The starting design is a nanobody whose three binding loops, CDR1, CDR2 and CDR3, sit against helices and loops of a MerR family regulatory protein from Pseudonocardia. All structures and binding effects here are computed, and none has been checked by experiment.

Target sequence: MTERPLLTASELAKATGLSVRTIQRYRSMGKLTPETVTPGGQARYNFDKAKRELDALAREARERHGG

Starting design: QVQLQESGGGLVQAGGSLRLSCAASGNTSGIDYMGWYRQAPGKEREFVASILGGIITDYADSVKGRFTISRDNAKNTVYLQMNSLKPEDTAVYYCAVGEFDDRSGGFVLTYWGQGTQVTVSS

Computed backbone of the complex, before any changes:
Amino acid sequence: MTERPLLTASELAKATGLSVRTIQRYRSMGKLTPETVTPGGQARYNFDKAKRELDALAREARERHGG
Amino acid sequence: QVQLQESGGGLVQAGGSLRLSCAASGNTSGIDYMGWYRQAPGKEREFVASILGGIITDYADSVKGRFTISRDNAKNTVYLQMNSLKPEDTAVYYCAVGEFDDRSGGFVLTYWGQGTQVTVSS
Repeated sequence: MTERPLLTASELAKATGLSVRTIQRYRSMGKLTPETVTPGGQARYNFDKAKRELDALAREARERHGG
Repeated sequence: QVQLQESGGGLVQAGGSLRLSCAASGNTSGIDYMGWYRQAPGKEREFVASILGGIITDYADSVKGRFTISRDNAKNTVYLQMNSLKPEDTAVYYCAVGEFDDRSGGFVLTYWGQGTQVTVSS
């Protein structure tokens, strides 16, 4: 069984090339779902799940091609 | 305010390759979403490829496997590598930057380049 360590927002930002501010904004809007949240309120992410959610967010932009 | 400049278009034979570049300048901090769209004469502008951050990519079905989008965040430049080009790829190719819109919950393409012509001869 292969386990992947959960990522902080900062680690997820580095892995995806997004800013931490962007990661936190997507979380607050329900577009990015933490795997767990620490008692102090800090999100922890599964990379593969987060990547799939970010893929869906990018596809939404394509579908909304307003500009 | 962001300005976009495309380059790399031209005339190429079917089966050939071109690499498009789009350089962003101005207030480029926080640019997360960049993409390529194309428009052939008499047709609507259509999605080609996009990149969110550095690794979240999406492609139109018609270009999957032939085109690759990539980005150099240090230079605020996005690239489109176009291989195995076909005459139906002939179009003006536009670079675009998306800004997140809280109201819609998605990205709105706010800034566009002037376009670069790609012509694929049979």

Numbering runs sequentially along each chain, not by an antibody scheme. CDR1 rests on target Leu18, Thr22, Ala58 and Ala61. CDR2 spans target Thr16 and the helix carrying Lys51 and Arg62, while CDR3 reaches target Arg25, Tyr26, Met29 and Arg64. Each edit changes a binder residue in the running best, initially this design.

What does Gly53 to His do in CDR2?

Prediction: It is predicted to impair binding greatly. Glycine only grazes target Thr16, Gly17 and Leu18, and with histidine the binder cannot be placed reliably. The loop may need glycine's small size or backbone freedom here.

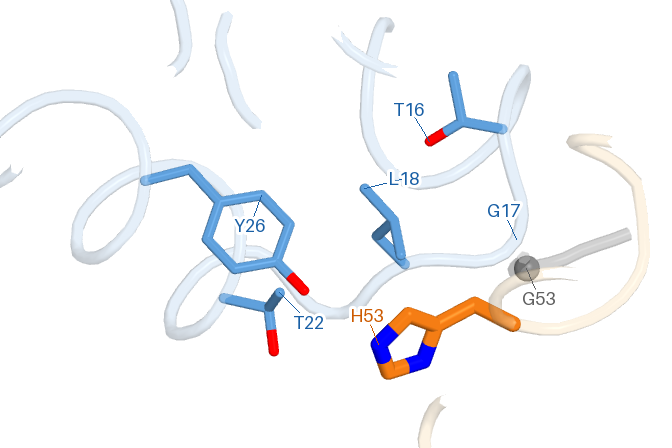
Gly53 to His near target Thr16, Gly17 and Leu18, with the old residue in gray, the new in orange and the target in blue. Here and below, any dashes link polar atoms that lie close in one sampled model; some don't hold up in repeat predictions, and the text doesn't count them.

How does Asp58 to Ser in CDR2 fare?

Prediction: The edit is predicted to impair binding. Aspartate forms a salt bridge with target Arg62, whereas the short, neutral serine makes little contact with target Arg59 or Arg62. Losing the charge pair is the likely cost.

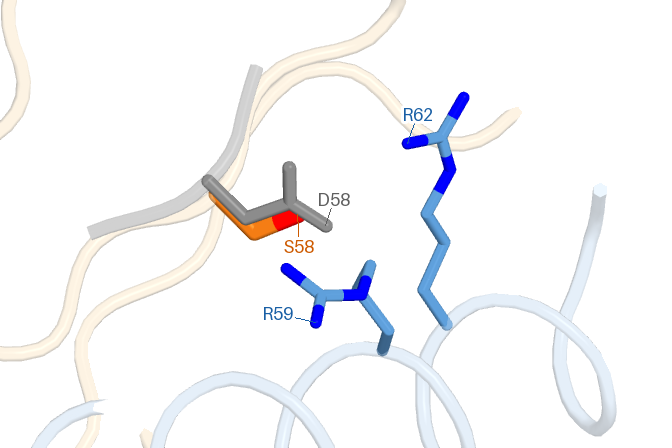
Asp58 to Ser beside target Arg59 and Arg62.

What follows from Ile56 to Arg in CDR2?

Prediction: Binding is predicted to be severely impaired. Isoleucine nestles against target Thr16, Lys51, Leu54 and Asp55. The arginine design has no dependable modelled placement, but a long, positive side chain plausibly fits poorly between a leucine and a lysine.

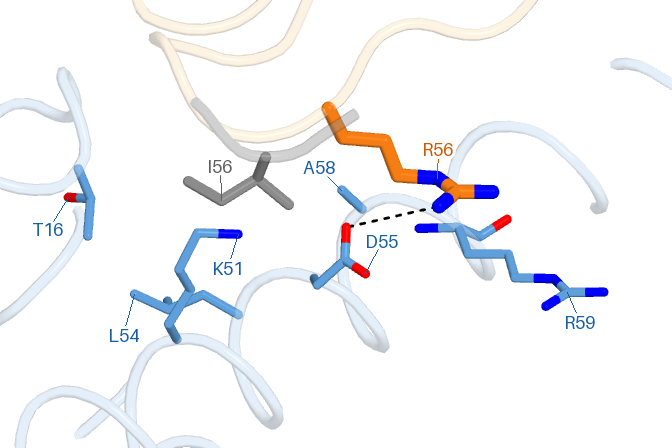
Ile56 to Arg with target Thr16, Lys51, Leu54 and Asp55.

What does Ser104 to Arg do in CDR3?

Prediction: It is predicted to improve binding, and this design becomes the running best. Serine's backbone hydrogen-bonds to target Arg64; arginine instead lies against that residue, as long side chains can despite like charges. Binder Asp32 gains hydrogen bonds to target Ser19, and binder Tyr33 bonds to the backbone of target Ala58, though some packing elsewhere is lost. The benefit may therefore be partly indirect.

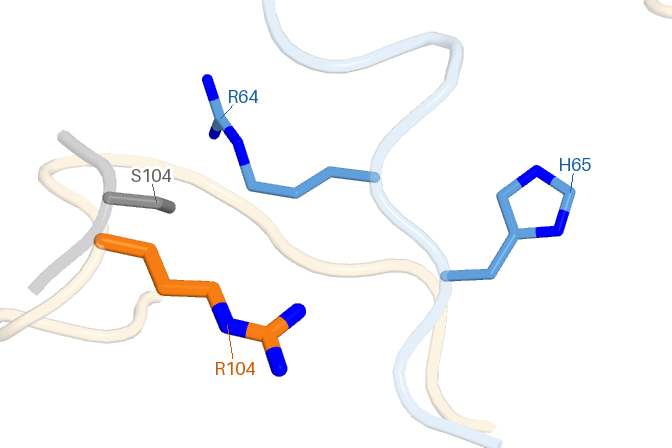
Ser104 to Arg beside target Arg64 and His65.

How does Leu52 to Phe in CDR2 fare?

Prediction: Binding is predicted to stay about the same, so leucine remains. The ring keeps leucine's contacts with target Leu18 and Ala58 and adds target Thr22, Tyr26 and Leu54. However, binder Asp58 loses a salt bridge to target Arg59, which may offset the wider packing.

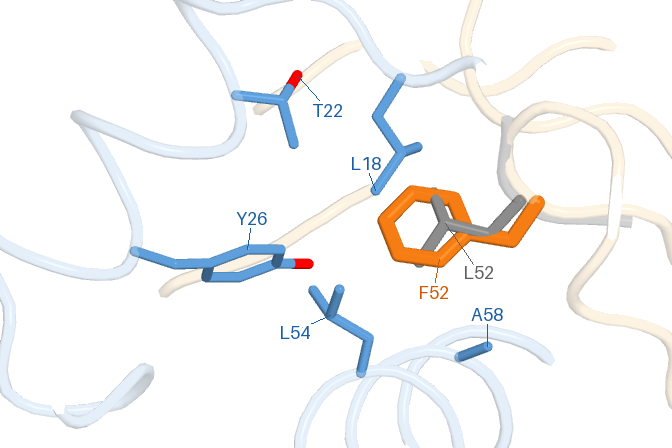
Leu52 to Phe among target Leu18, Thr22, Tyr26, Leu54 and Ala58.

What is the effect of Tyr33 to Lys in CDR1?

Prediction: The edit is predicted to impair binding sharply. Tyrosine covers target Ala58 and Ala61 and hydrogen-bonds to the backbone of the former. Lysine hardly engages either, and binder Leu52 also loses its packing against target Ala58. A broad ring probably suits this alanine surface better than a flexible, charged chain.

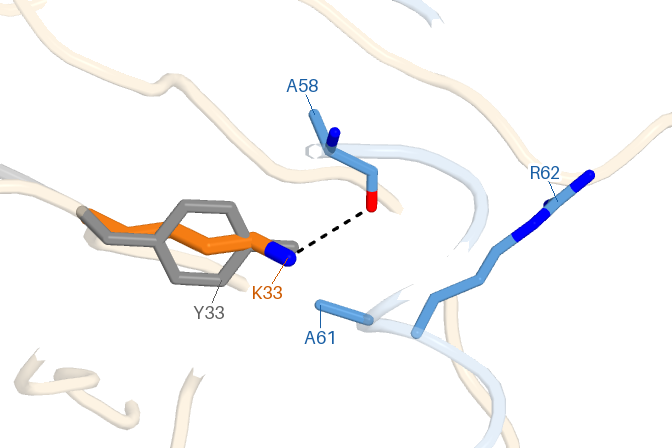
Tyr33 to Lys near target Ala58, Ala61 and Arg62.

What follows from Gly53 to Glu in CDR2?

Prediction: It is predicted to impair binding greatly. Where glycine makes only glancing contact, glutamate presses against target Leu18, Thr22 and Tyr26 and hydrogen-bonds to that tyrosine. Yet binder Asp32 loses its hold on target Leu18 and Ser19. Together with the histidine design, this suggests that a sizeable side chain here disturbs the surrounding fit.

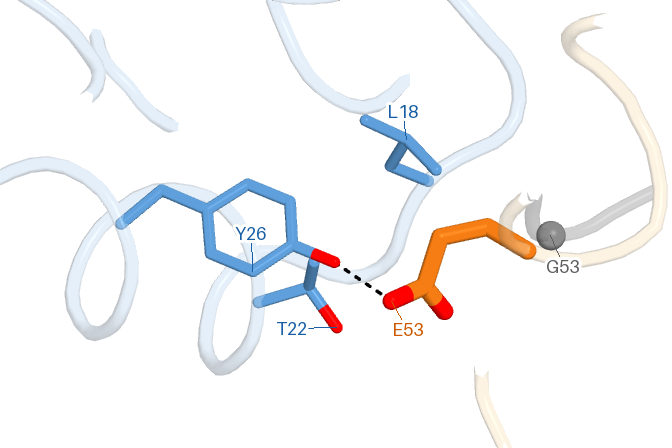
Gly53 to Glu near target Leu18, Thr22 and Tyr26, with the old binder superimposed on the new pose.

What is the effect of Asp32 to Glu in CDR1?

Prediction: Binding is predicted to improve, and Glu32 joins Arg104 in the running best. Either acid rests on target Leu18 and hydrogen-bonds to target Ser19 and Thr22, so the direct contacts do not explain the gain. The extra length may let the binder settle differently: its Phe100 now meets target Thr22, and its Tyr59 backbone bonds to target Arg62, although the salt bridge to target Arg59 is lost.

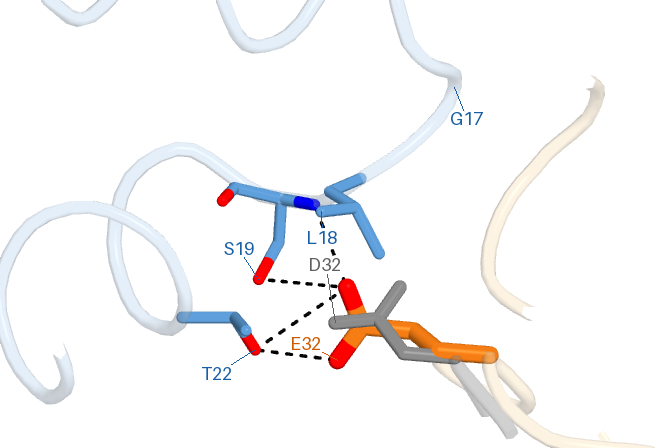
Asp32 to Glu with target Gly17, Leu18, Ser19 and Thr22.

What does Arg104 to Asp do in CDR3?

Prediction: The edit is predicted to impair binding. It removes a positive charge close to target Arg64, but also the packing against that residue. Aspartate only brushes target Lys31 and Arg64 and forms no salt bridge. Reach seems to matter more here than opposite charge.

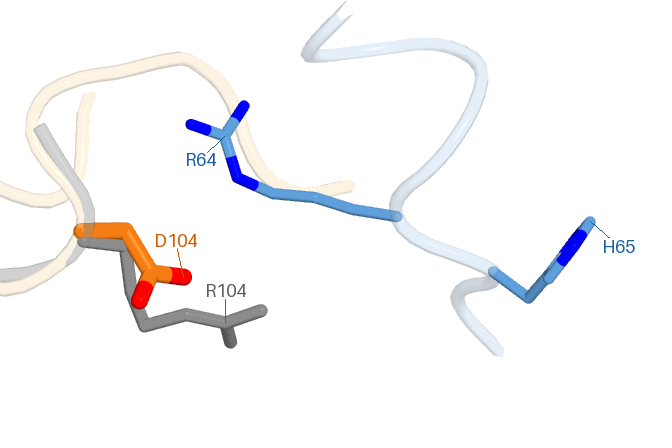
Arg104 to Asp beside target Arg64 and His65.

How does Tyr59 to Phe in CDR2 fare?

Prediction: Little change in binding is expected, and tyrosine stays. Either residue hydrogen-bonds to target Arg62 through its own backbone, which probably explains why the hydroxyl is dispensable.

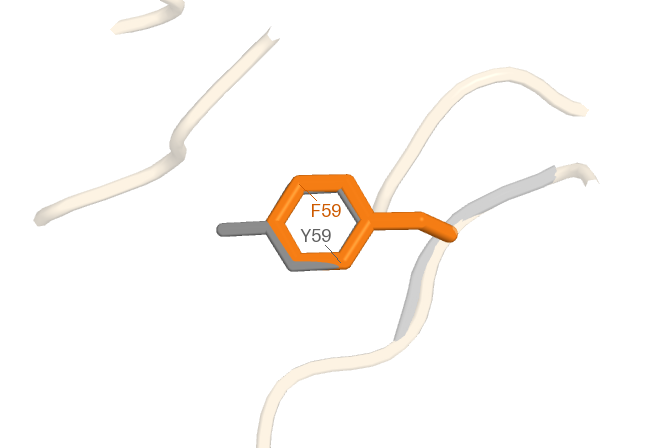
Tyr59 to Phe, with no target residue near enough to be drawn.

What follows from Asp102 to Ser in CDR3?

Prediction: Binding is predicted to be essentially unchanged, so aspartate is kept. Serine gives up a salt bridge to target Arg25 and packing against target Met29. Meanwhile binder Arg104 gains a backbone hydrogen bond to target Arg64 and their charges are no longer close, which may compensate.

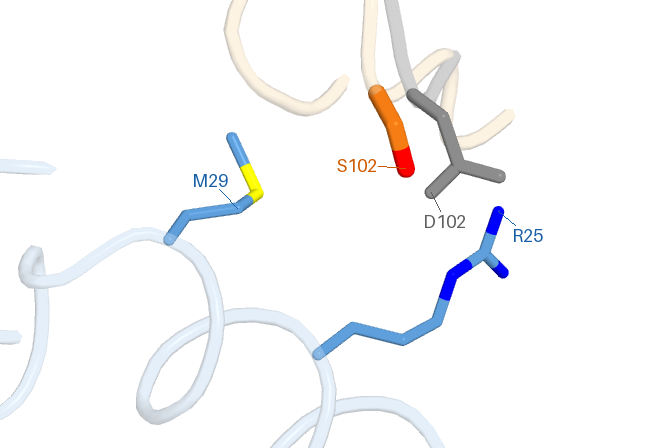
Asp102 to Ser near target Arg25 and Met29.

What is the effect of Gly106 to Ala in CDR3?

Prediction: It is predicted to impair binding severely. Glycine skims target Tyr26 and Arg64. Alanine settles against that arginine, but binder Phe100, Asp102 and Arg104 lose packing with target Thr22, Met29 and Arg64, respectively. Even a methyl group appears enough to shift this loop.

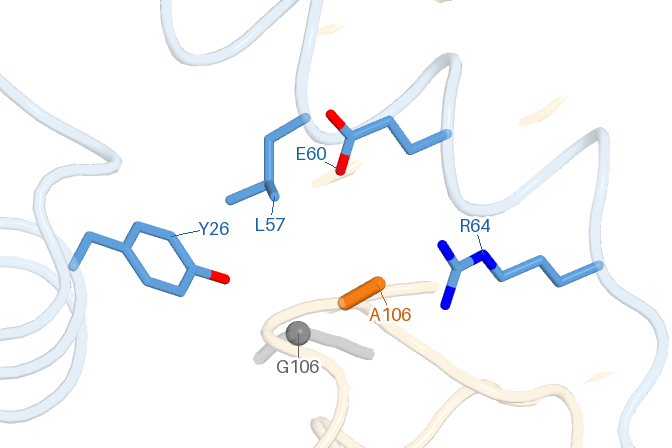
Gly106 to Ala among target Tyr26, Leu57, Glu60 and Arg64.

What does Ile55 to Asn do in CDR2?

Prediction: Binding is predicted to be impaired. Isoleucine lies against target Thr16, Phe47 and Lys51. Asparagine keeps only the threonine contact and adds a hydrogen bond to the backbone of target Ala15, which apparently does not repay the lost nonpolar packing.

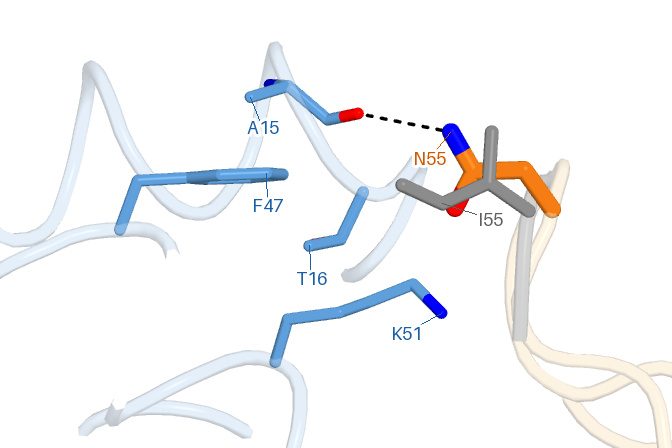
Ile55 to Asn with target Ala15, Thr16, Phe47 and Lys51.

How does Leu109 to Ile in CDR3 fare?

Prediction: The edit is predicted to leave binding much as it is, and it is not kept. Either residue touches target His65 and forms backbone-to-backbone hydrogen bonds with target Arg64 and Gly66. Moving the side chain's branch adds no new interaction.

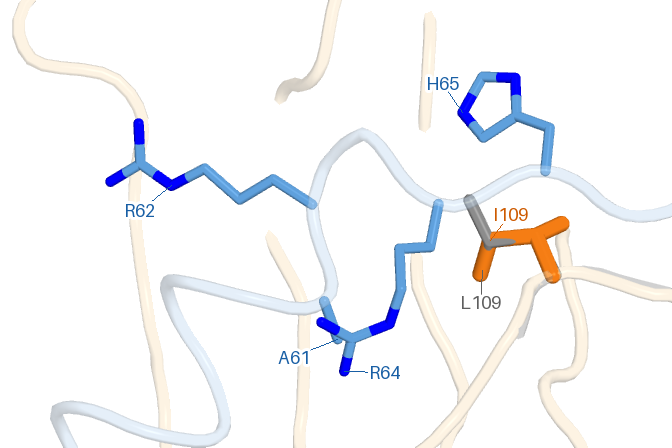
Leu109 to Ile near target Arg64 and His65.

What follows from Phe100 to Tyr in CDR3?

Prediction: It is predicted to impair binding greatly. Phenylalanine fits against target Thr22, Arg25, Tyr26 and Met29. Tyrosine instead lies on target Met29, Lys31 and Leu57, with its backbone bonded to target Arg25, while binder Phe107 and Val108 lose contacts with target Arg64. The hydroxyl may not fit the original site, displacing the ring and the loop with it.

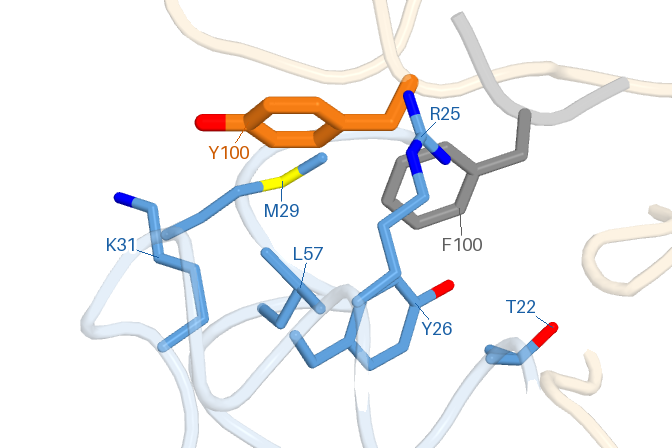
Phe100 to Tyr among target Thr22, Arg25, Tyr26, Met29, Lys31 and Leu57.

What is the effect of Arg104 to Thr in CDR3?

Prediction: A large impairment of binding is predicted. Threonine loses the packing against target Arg64 and scarcely reaches target Met29, and binder Phe100 and Asp102 also lose packing. Serine, aspartate and threonine all trail arginine, which suggests that length is useful here.

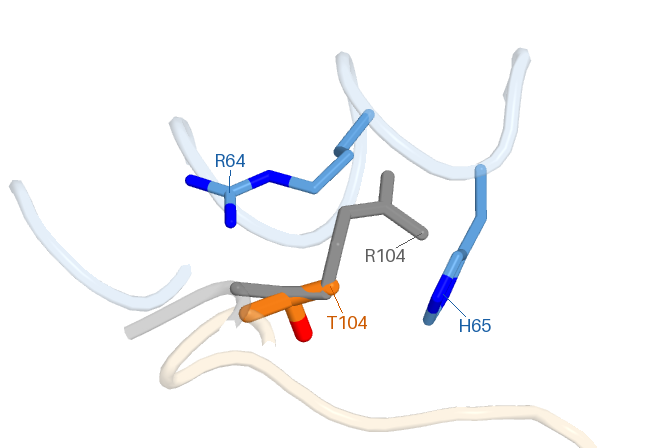
Arg104 to Thr with target Arg64 and His65.

What does Thr110 to Pro do in CDR3?

Prediction: The edit is predicted to impair binding sharply. Neither residue makes lasting contact with the target, so the effect is presumably indirect. Proline restricts the backbone and may reshape the loop: binder Phe100 trades target Thr22 for Leu57, and binder Tyr37 loses its hydrogen bond to the backbone of target Arg62.

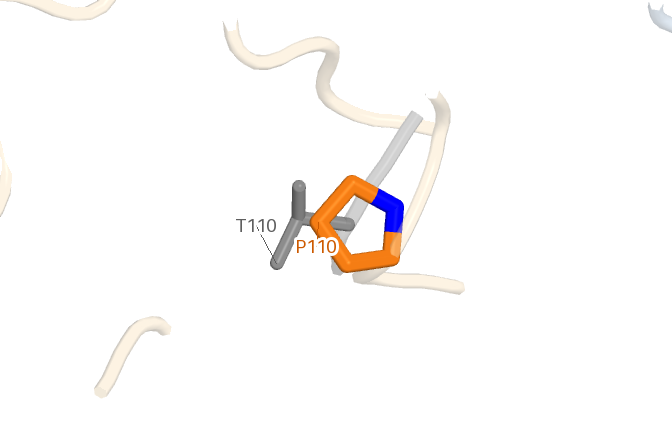
Thr110 to Pro, with no target residue close enough to appear.

How does Asp58 to Asn in CDR2 fare?

Prediction: Binding is predicted to be greatly impaired. Asparagine is similar in shape and still rests on target Arg59, but cannot form the salt bridge with target Arg62. The binder's framework residues Tyr37 and Phe47 also lose contacts with that arginine. As with serine, the missing negative charge is the likely cause.

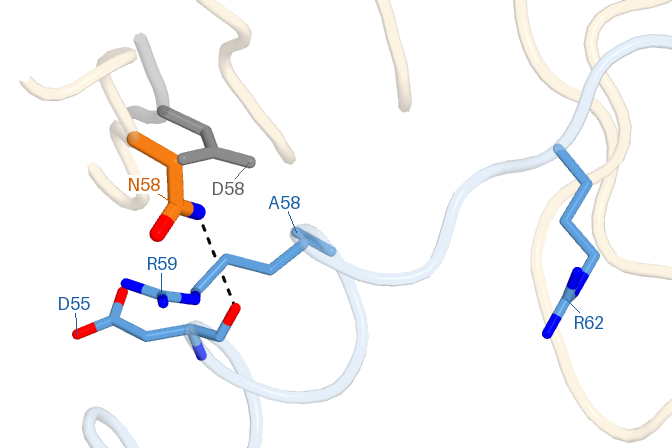
Asp58 to Asn near target Asp55, Ala58, Arg59 and Arg62.

What follows from Leu109 to Asn in CDR3?

Prediction: It is predicted to improve binding, and this design becomes the running best. Asparagine retains the backbone bonds to target Arg64 and Gly66 and the packing against target His65, and adds a hydrogen bond to that histidine. Leucine and isoleucine side chains cannot offer such a bond, which may explain the gain. Binder Arg104 also exchanges its close like-charge approach to target Arg64 for a backbone hydrogen bond.

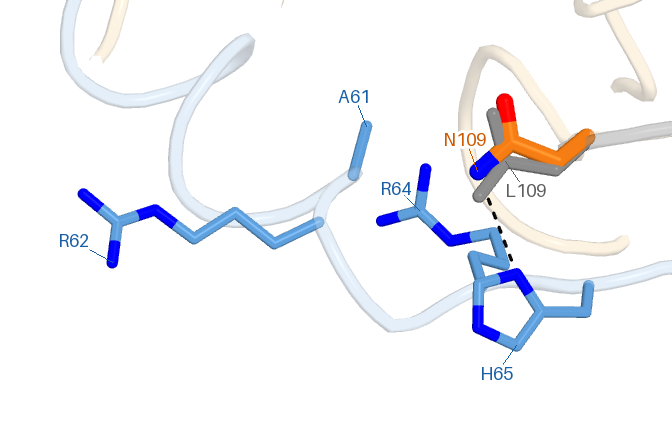
Leu109 to Asn near target Arg64 and His65.

The best design overall carries Ser104 to Arg, Asp32 to Glu and Leu109 to Asn. It is predicted to bind far better than the starting design, and its interface is modelled with confidence.

Final design: QVQLQESGGGLVQAGGSLRLSCAASGNTSGIEYMGWYRQAPGKEREFVASILGGIITDYADSVKGRFTISRDNAKNTVYLQMNSLKPEDTAVYYCAVGEFDDRRGGFVNTYWGQGTQVTVSS

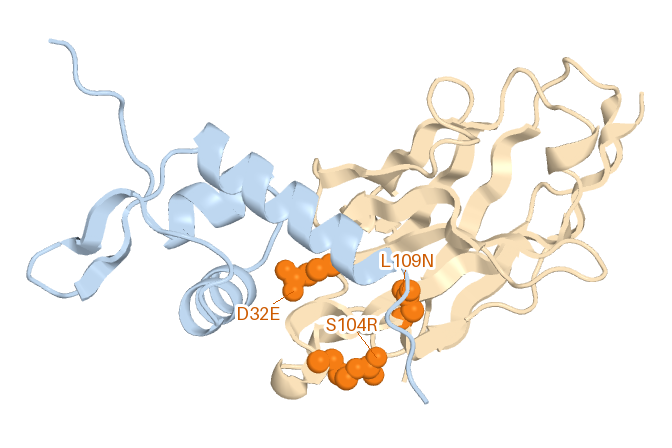
The final complex, with the target in pale blue, the binder in pale orange and the side chains that differ from the start as orange spheres.

Against this target, the predictions favor nonpolar packing combined with well-placed polar groups. The packing comes from binder Ile55 and Ile56 around target Thr16 and Lys51, binder Tyr33 on target Ala61, and binder Phe100 along the helix bearing target Tyr26. Binder position 52 accepts leucine or phenylalanine, and position 59 tyrosine or phenylalanine.

Among the binder's polar positions, they favor glutamate at 32 for target Ser19 and Thr22, negatively charged aspartate at 58 for target Arg62, a long arginine at 104 against target Arg64, and asparagine at 109 for target His65. They disfavor replacing the binder's glycines at 53 and 106, putting positive charge at 33 or 56, making 55 polar, neutralizing 58, adding a hydroxyl at 100, shortening 104 or placing proline at 110.